# Mutating a minibinder against a Planctomycetota aspartyl protease

The target is an aspartyl protease from a Planctomycetota bacterium.

Target sequence: MRIIRRLPFYPHGTTVESPTGPVSVVPYQIIVWVGIRVRGTFSRFPAILDTGNSHNLSIGEKQLTDWTGAKDLRTVGEVVMNGRLLQAKRVELGLFRNVPSTRDPVGNPYDLSIPQGIIVFPDEAPRLPLLGIRALVRCGLKTVIDGKRMQVSISRGFWK

Starting minibinder: SPRYSLRVRFEGGGVITIQPDSFEAAIRVAAMTKRAEPDAELRFFDRDGREFDAGAELEAALQ

Backbone model:
């Protein structure tokens, strides 16, 4: 099953539209779209695919509130990252597909939720949320970065 | 300032704006994008933010 099929990324500076305006992205960063379900509806916002992030999603508290409307999320744990104590919050997390519109024109996201939750920064945050490797691994997803075509693919293998 | 902007709207609704450093790079990036995402909407803008039509050049690059 393909979730992200040959999504391009660029050797040029870009901006990506976010719920609160355009955000600059440096060359070669890979933009994906994710969302969090709040009151029955998935938000949709950009994130950077970051294999150097060992968690599922790292997001600023203000970004989370402003982009999704989420408040008072349940804490499911604490982590130390770069000398900082951060809270992990329970959410329904989704990865939006780039498949043809005839099957899912609004983009019914692929479920990336894990019991460990998402990591929330209470102050300074990355310019964009960082989608990390833990959700990809625990959901059994294959990620391919094709350097010749400048494309990324994310899929679930036949046997998993 | 950038001489060109290429605005891409993906079928799922995501929007990015790429800032190539030449007209030729803009066409190359547009062709690459169209091959990967055939249903994406592509719009070209000059340094003054005025939209212009590069459909013929893009079609030629896709050949």
């Amino acid at each position: 099953m393909r979730i992200i099929r040959r999504l391009p990324f660029y050797p040029h500076g870009t901006t990506v539209e976010s719920p609160t305006g355009p955000v600059s992205v440096v060359p070669y960063q890979i933009i994906v779209w994710v969302g969090i379900r709040v009151r029955g509806t998935f938000s949709r916002f950009p994130a950077i695919l970051d294999t150097g992030n060992s968690h599922n999603l790292s997001i600023g508290e203000k970004q989370l509130t402003d982009w999704t409307g989420a408040k008072d999320l349940r804490t499911v744990g604490e982590v130390v990252m770069n000398g900082r104590l951060l809270q992990a919050k329970r959410v329904e997390l989704g990865l939006f597909r780039n498949v043809p519109s005839t099957r899912d024109p609004v983009g019914n996201p692929y479920d990336l939720s894990i019991p460990q939750g998402i990591i929330v920064f209470p102050d300074e945050a990355p310019r964009l949320p960082l989608l990390g490797i833990r959700a990809l691994v625990r959901c059994g997803l294959k990620t391919v970065i094709d350097g010749k075509r400048m494309q990324v693919s994310i899929s679930r293998g036949f046997w998993k | 300032s950038p001489r060109y902007s290429l605005r891409v709207r993906f079928e799922g609704g995501g929007v990015i704006t790429i800032q190539p450093d030449s007209f030729e790079a803009a066409i190359r990036v547009a062709a690459m994008t169209k091959r990967a995402e055939p249903d994406a909407e592509l719009r070209f803008f000059d340094r003054d933010g005025r939209e212009f039509d590069a459909g013929a050049e893009l079609e030629a690059a896709l050949q």

All structures and effects below are predictions from a structural model, plausible but untested by experiment.

## F10->I + I16->Y

F10->I + I16->Y is expected to reduce affinity sharply. Binder F10, on the first strand, and I16, on the second, both lie against target W33. After the change, I10 keeps target P8 and Y16 keeps target Y10 and V16, but neither reaches the tryptophan. Losing this shared hydrophobic contact is a likely cause, and the starting sequence remains the working design.

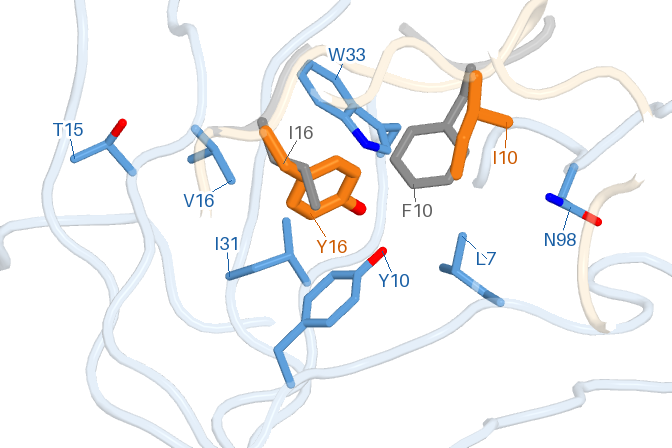
I16->Y + F10->I near target Y10, V16 and W33, with old side chains in gray, new ones in orange and target residues in blue. Here and below, any dashes link polar atoms that lie close in one sampled model; a bond that most other predictions lack is treated as absent in the text.

## I16->K + A36->I

A large loss of affinity is predicted for I16->K + A36->I, and the binder can no longer be placed reliably. Lysine would bring a charge among target Y10, V16 and W33, while isoleucine might crowd target P8, where the binder's helical A36 sits. Either could be responsible.

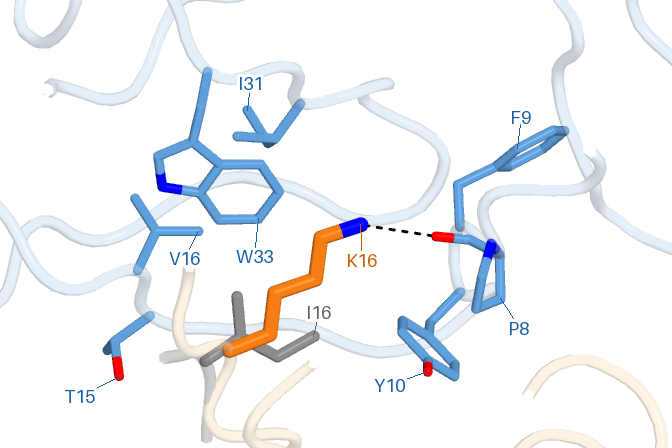
I16->K with target Y10, V16, I31 and W33.

## F10->Y + I16->V + M32->G

F10->Y + I16->V + M32->G is also expected to weaken binding greatly, with no dependable pose. The strand mutations alter both residues that cover target W33. Glycine removes the methionine lying against target Y10 and M150, and may destabilize the binder's helix.

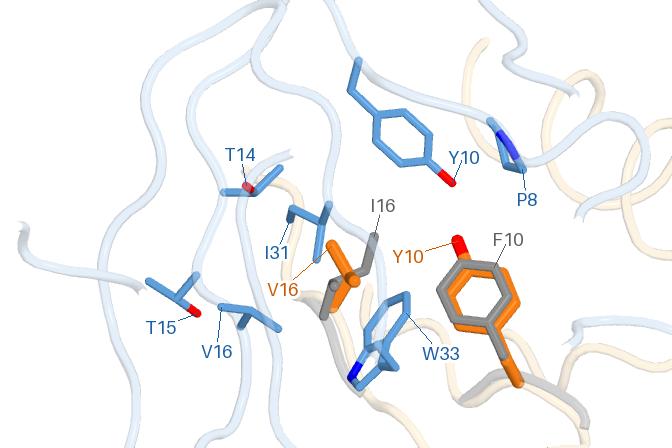
F10->Y + I16->V laid onto the earlier design's pose, near target P8, Y10, V16 and W33.

## I18->L + Q19->S

Predicted affinity falls with I18->L + Q19->S, both on the binder's second strand. Leucine retains target Y10 and T14 but loses H12, and the backbone hydrogen bond from position 19 to target G13 disappears. Serine has the same backbone groups as glutamine, so the strand has probably shifted.

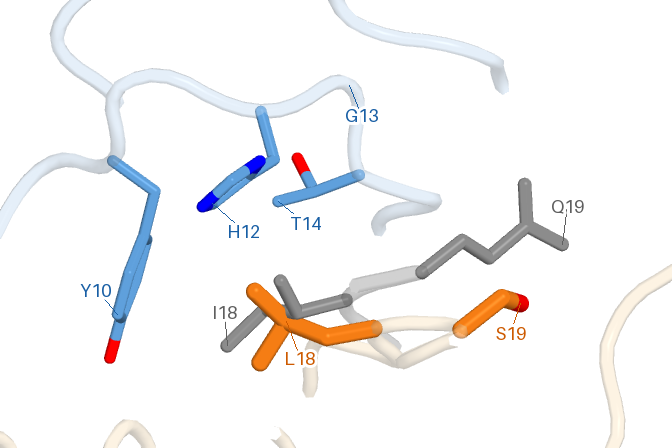
I18->L + Q19->S beside target Y10, H12, G13 and T14.

## I18->V + E37->A

I18->V + E37->A is expected to enhance affinity and becomes the working design. Valine keeps isoleucine's contacts with target Y10, H12 and T14, and its β-branched shape suits a strand. In the loop after the binder's helix, alanine gives up glutamate's packing and hydrogen bond with target N98. The contacts alone do not explain the gain.

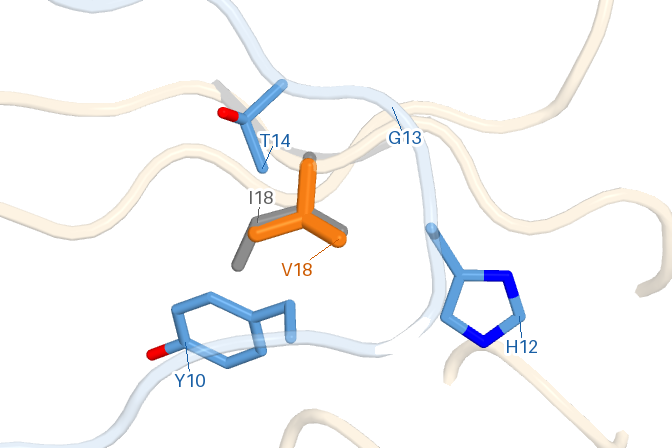
I18->V beside target Y10, H12, G13 and T14.

## I16->E + V18->L

With I16->E + V18->L, affinity is expected to drop steeply, and the binding mode becomes uncertain. A carboxylate among target Y10, V16 and W33 would shed water with little compensation. Leucine also removes the β-branch at binder position 18, so the blame may be shared.

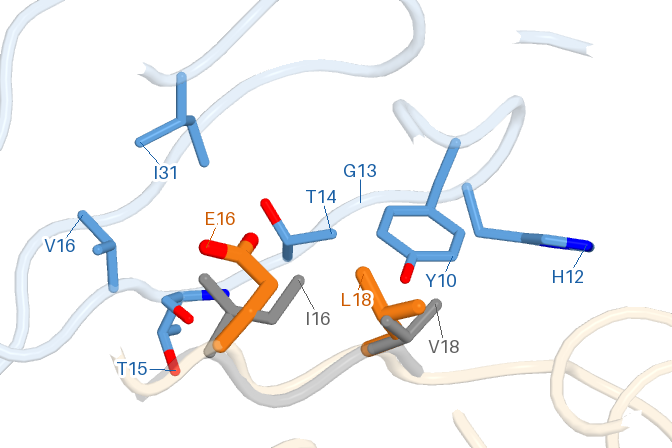
I16->E + V18->L laid onto the earlier design's pose, near target Y10, H12, T14 and V16.

## F10->A + I16->E

F10->A + I16->E brings another large predicted loss and no reliable pose. Alanine removes the ring that touches target L7, P8 and W33, while glutamate again puts a charge at position 16. Together they probably dismantle the hydrophobic center of the interface.

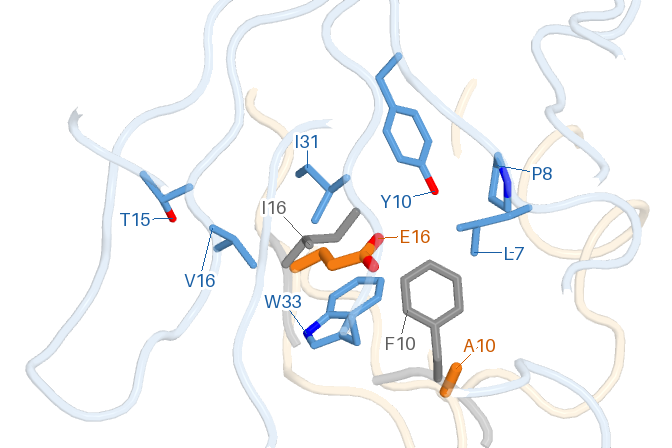
I16->E + F10->A laid onto the earlier design's pose, near target L7, P8, V16 and W33.

## V15->A + V18->A + V29->Y

Binding is expected to be much weaker after V15->A + V18->A + V29->Y. The alanines only graze the target, and the binder's backbone hydrogen bonds to target E17 and G13 are lost, as is the contact between binder I16 and target Y10. On the helix, Y29 keeps target Y10 and adds packing and a hydrogen bond with target H12. This apparently cannot offset the loosened strand pairing.

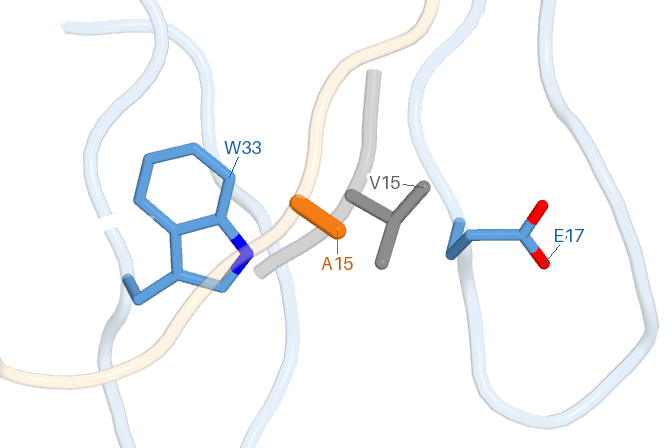
V15->A with target E17 and W33.

## V15->H + P20->S

V15->H + P20->S is expected to reduce affinity substantially. Histidine preserves the packing and backbone hydrogen bond with target E17, and serine loses only proline's faint touch on target H12. Such small contact changes leave the size of the loss unexplained.

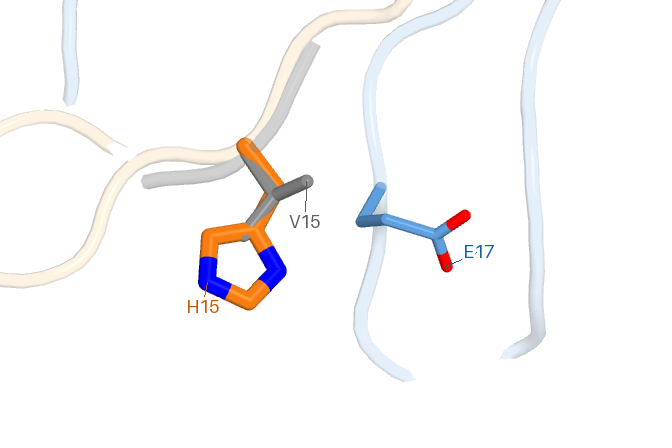
V15->H beside target E17.

## E11->Y + A36->G

E11->Y + A36->G leaves predicted affinity about unchanged and is not kept. In the binder's loop, tyrosine settles against target N98, V99 and P100, where glutamate only brushed P100. Glycine, however, gives up alanine's packing against target P8 and Q151, and the backbone bond from binder Q19 to target G13 is lost. Gains and losses may cancel.

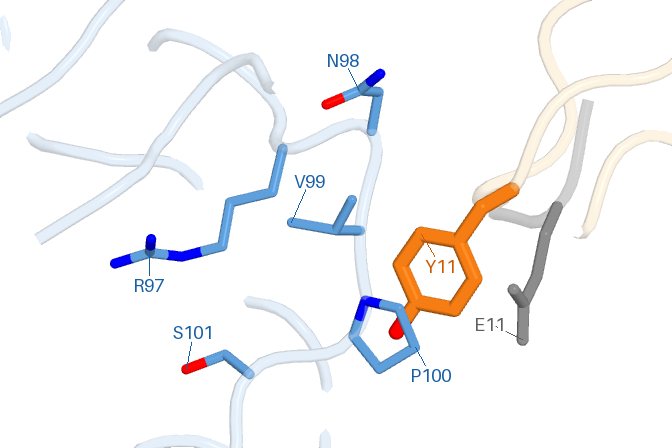
E11->Y beside target N98, V99 and P100.

## V15->I + Q19->H + P20->V

Affinity is expected to rise with V15->I + Q19->H + P20->V, which becomes the working design. I15 maintains the contacts with target E17. H19 keeps the backbone bond to target G13, adds packing against G13 and T14, and hydrogen-bonds to T15. V20 rests against target H12, which proline hardly reached.

Elsewhere, binder I16 gains target T14 and I31, and binder M32 trades target M150 for P8. The paired strands seem to fit more closely, though no single mutation can be credited.

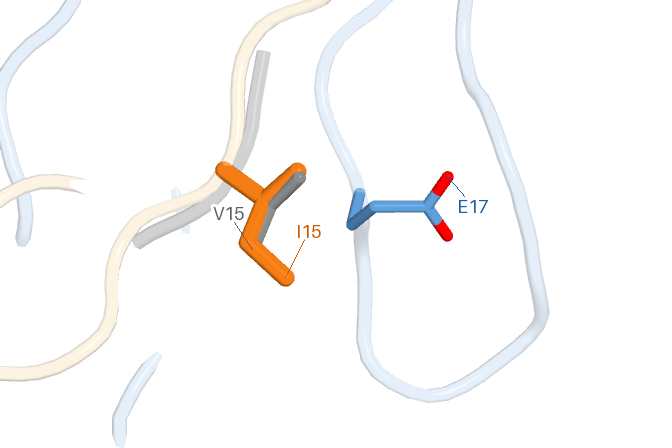
V15->I beside target E17.

## G12->H + A36->V

G12->H + A36->V is expected to reduce affinity. The binder's new histidine lies against target W33 and N98, but glycine's backbone hydrogen bond to target R44 is gone. Valine adds target L7 to alanine's contacts with R6, P8 and Q151. The added bulk may fit poorly, or the loop may need a conformation that glycine adopts more easily.

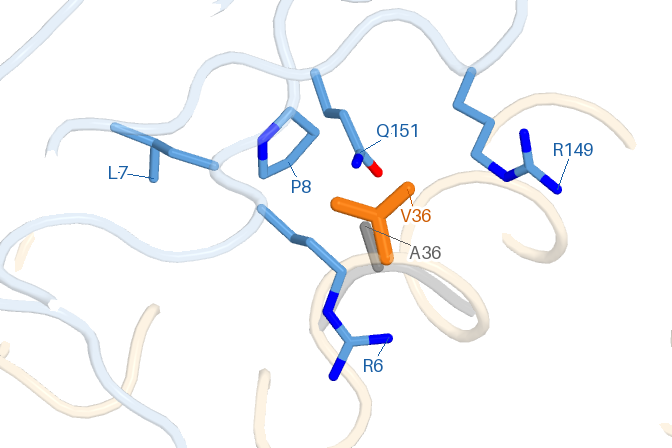
A36->V among target R6, L7, P8 and Q151.

## G14->D + A37->Q

G14->D + A37->Q is expected to enhance affinity, and both mutations enter the working design. At the start of the binder's second strand, glycine made only glancing contact with target W33 and R44. Aspartate packs against the former and forms a salt bridge with the latter. Q37 hydrogen-bonds to the backbone of target R5 and R6, where alanine had no lasting contact.

These polar links plausibly outweigh the loss of binder G12's bond to target R44. Binder M32 also returns from target P8 to M150.

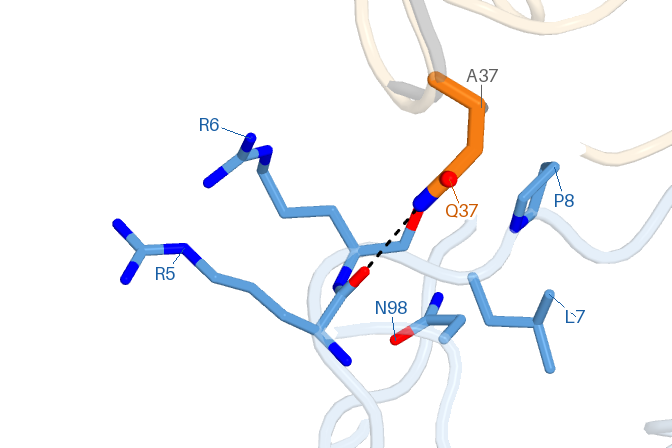
A37->Q near target R5, R6, L7 and P8.

## F10->M + D14->Y

Little change in affinity is expected from F10->M + D14->Y, and the working design stands. Tyrosine spreads across target I4, L7, V32, W33, F96 and N98 and hydrogen-bonds to the backbone of W33 and F96, while binder G12 and G13 bond to target R44. In exchange, the salt bridge goes, M10 misses target W33, and binder I15 separates from target E17. The interface appears rearranged for no net benefit.

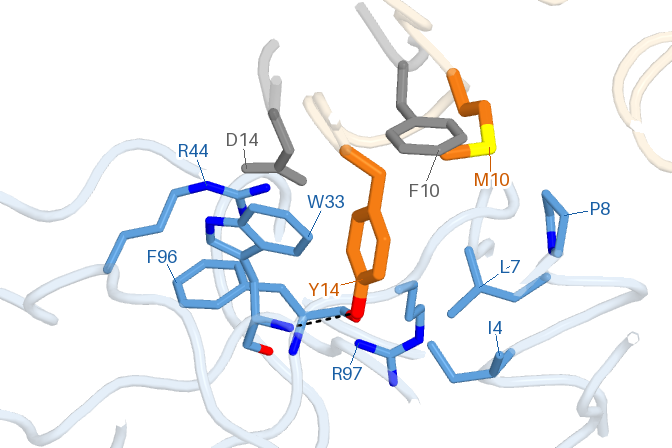
D14->Y + F10->M among target I4, L7, W33, R44 and F96.

## V8->A + I15->V

Predicted affinity holds roughly steady with V8->A + I15->V, which is not adopted. Binder V8, on the first strand, only skims target Y10, and valine at 15 keeps both contacts with target E17. Binder F10 loses target L7 and W33 without an evident net cost. Position 15 thus seems to accept either β-branched hydrophobic residue.

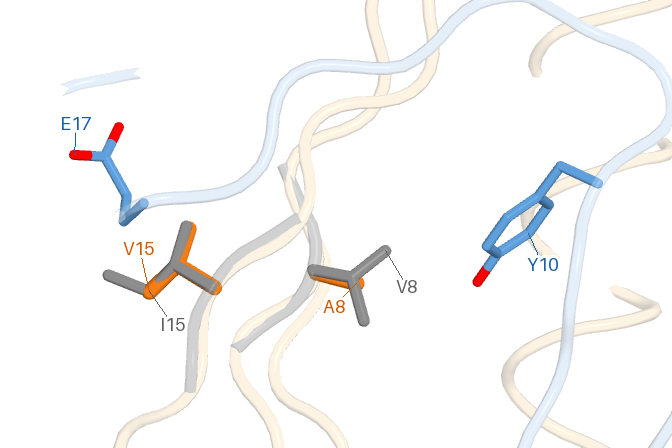
I15->V + V8->A with target Y10 and E17.

## F10->Y + D14->P + Q37->L

F10->Y + D14->P + Q37->L is expected to lower affinity. Proline contacts target V16, W33 and P46 but cannot form the salt bridge, and leucine meets target P8 but cannot replace glutamine's hydrogen bonds. The new tyrosine keeps target L7 and trades P8 and W33 for N98, while binder I16 also loses W33. The new packing apparently falls short of what is surrendered.

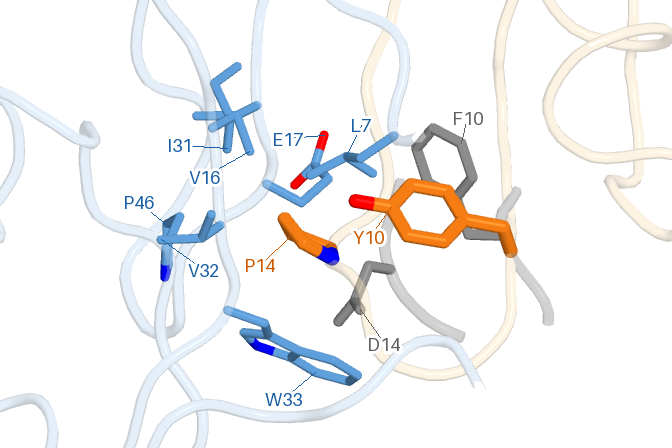
D14->P + F10->Y near target L7, V16, W33 and P46.

## V8->A + Q37->H

A steep fall in affinity is predicted for V8->A + Q37->H. Histidine lies against target R6 without glutamine's bonds to the R5 and R6 backbone. Binder F10, I16 and A36 also lose target W33, V16 and R6, respectively. Since V8->A was tolerated alongside I15->V, histidine is the likelier cause, although it is not tested alone.

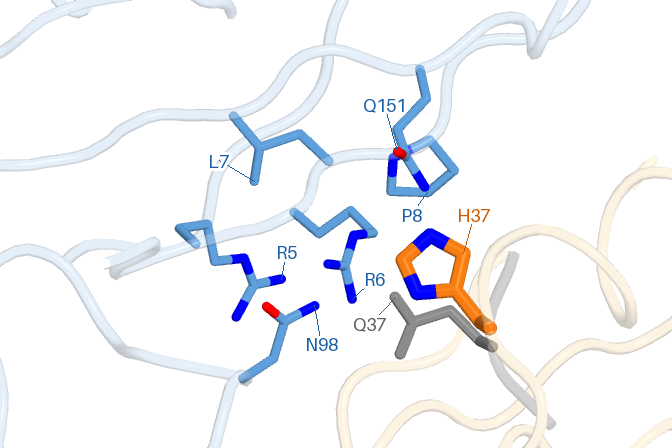
Q37->H near target R5, R6 and P8.

## V8->R + D14->E

V8->R + D14->E is expected to reduce affinity severely, leaving no trustworthy pose. Arginine puts a long, charged side chain near target Y10 and might disturb the binder's own fold. Glutamate keeps aspartate's charge, but its extra length may fit poorly between target W33 and R44.

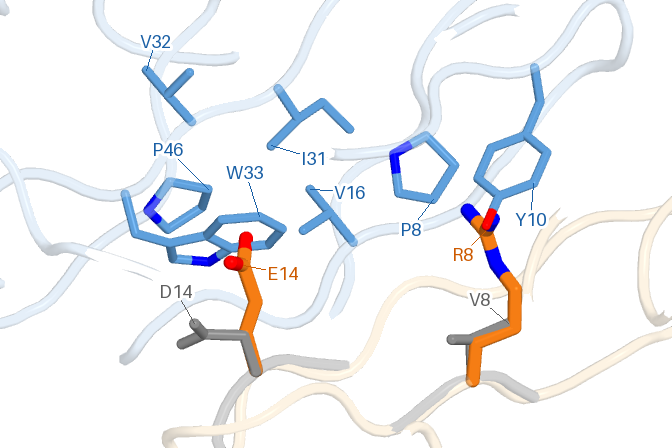
D14->E + V8->R laid onto the earlier design's pose, near target Y10, V16 and W33.

## R35->Q + A36->K

R35->Q + A36->K, in the binder's helix, carries a large expected loss of affinity. Position 35 has little contact with the target before or after. Lysine keeps target P8, trades R6 for R149 and Q151, and bonds to the R149 backbone, while binder M32 loses target M150. Despite further contacts from binder E11, D14 and Q37, a long cation may be unwelcome beside the target's arginines.

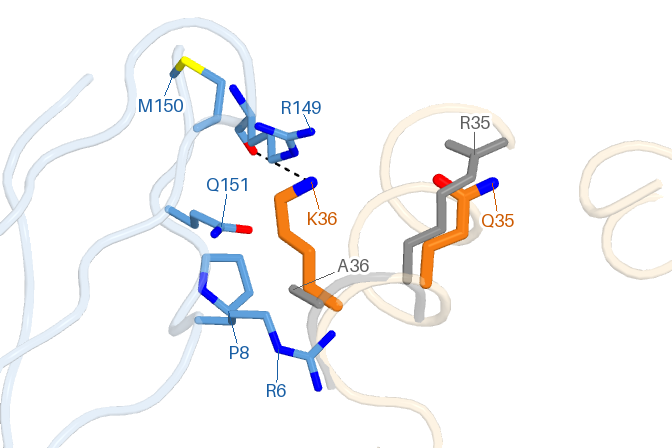
A36->K + R35->Q near target R6, P8, R149 and Q151.

## The final design and what the target favors

The best design carries G14->D + V15->I + I18->V + Q19->H + P20->V + E37->Q. It has a confidently modelled interface and is expected to bind far more tightly than the starting sequence.

Final sequence: SPRYSLRVRFEGGDIITVHVDSFEAAIRVAAMTKRAQPDAELRFFDRDGREFDAGAELEAALQ

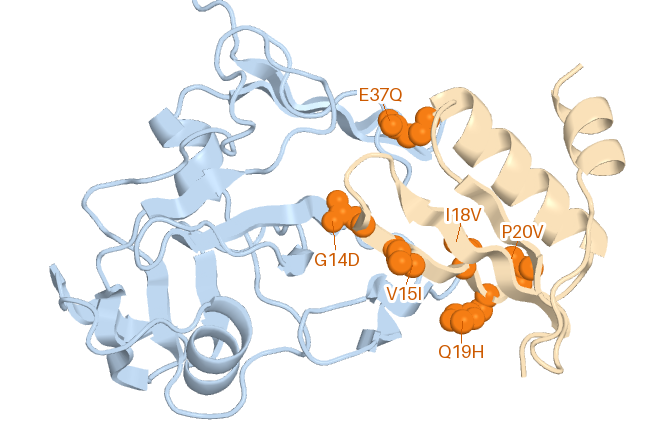
The whole final complex, with the target in pale blue, the binder in pale orange and side chains that differ from the start as orange spheres.

The predictions favor a binder strand paired with the target's edge, with backbone hydrogen bonds from binder positions 15, 17 and 19 to target E17, T15 and G13. β-branched hydrophobic residues suit positions 15, 16, 18 and 20, and histidine at 19 adds a bond to target T15. Binder F10 and I16 cover target W33, and every variant that replaces I16 has much lower predicted affinity. On the helix, V29 and M32 pack against target Y10, T33 hydrogen-bonds to it, and a small A36 fits against target R6 and P8.

Around this core, the predictions favor aspartate at 14 facing target R44, although tyrosine offers a comparable arrangement when paired with M10, and glutamine at 37 to bond with the target's backbone. They disfavor charge at 16, leucine at 18, larger residues at 36 and changes that loosen the strand pairing. Because the mutations come in groups, these preferences remain inferences about the individual positions.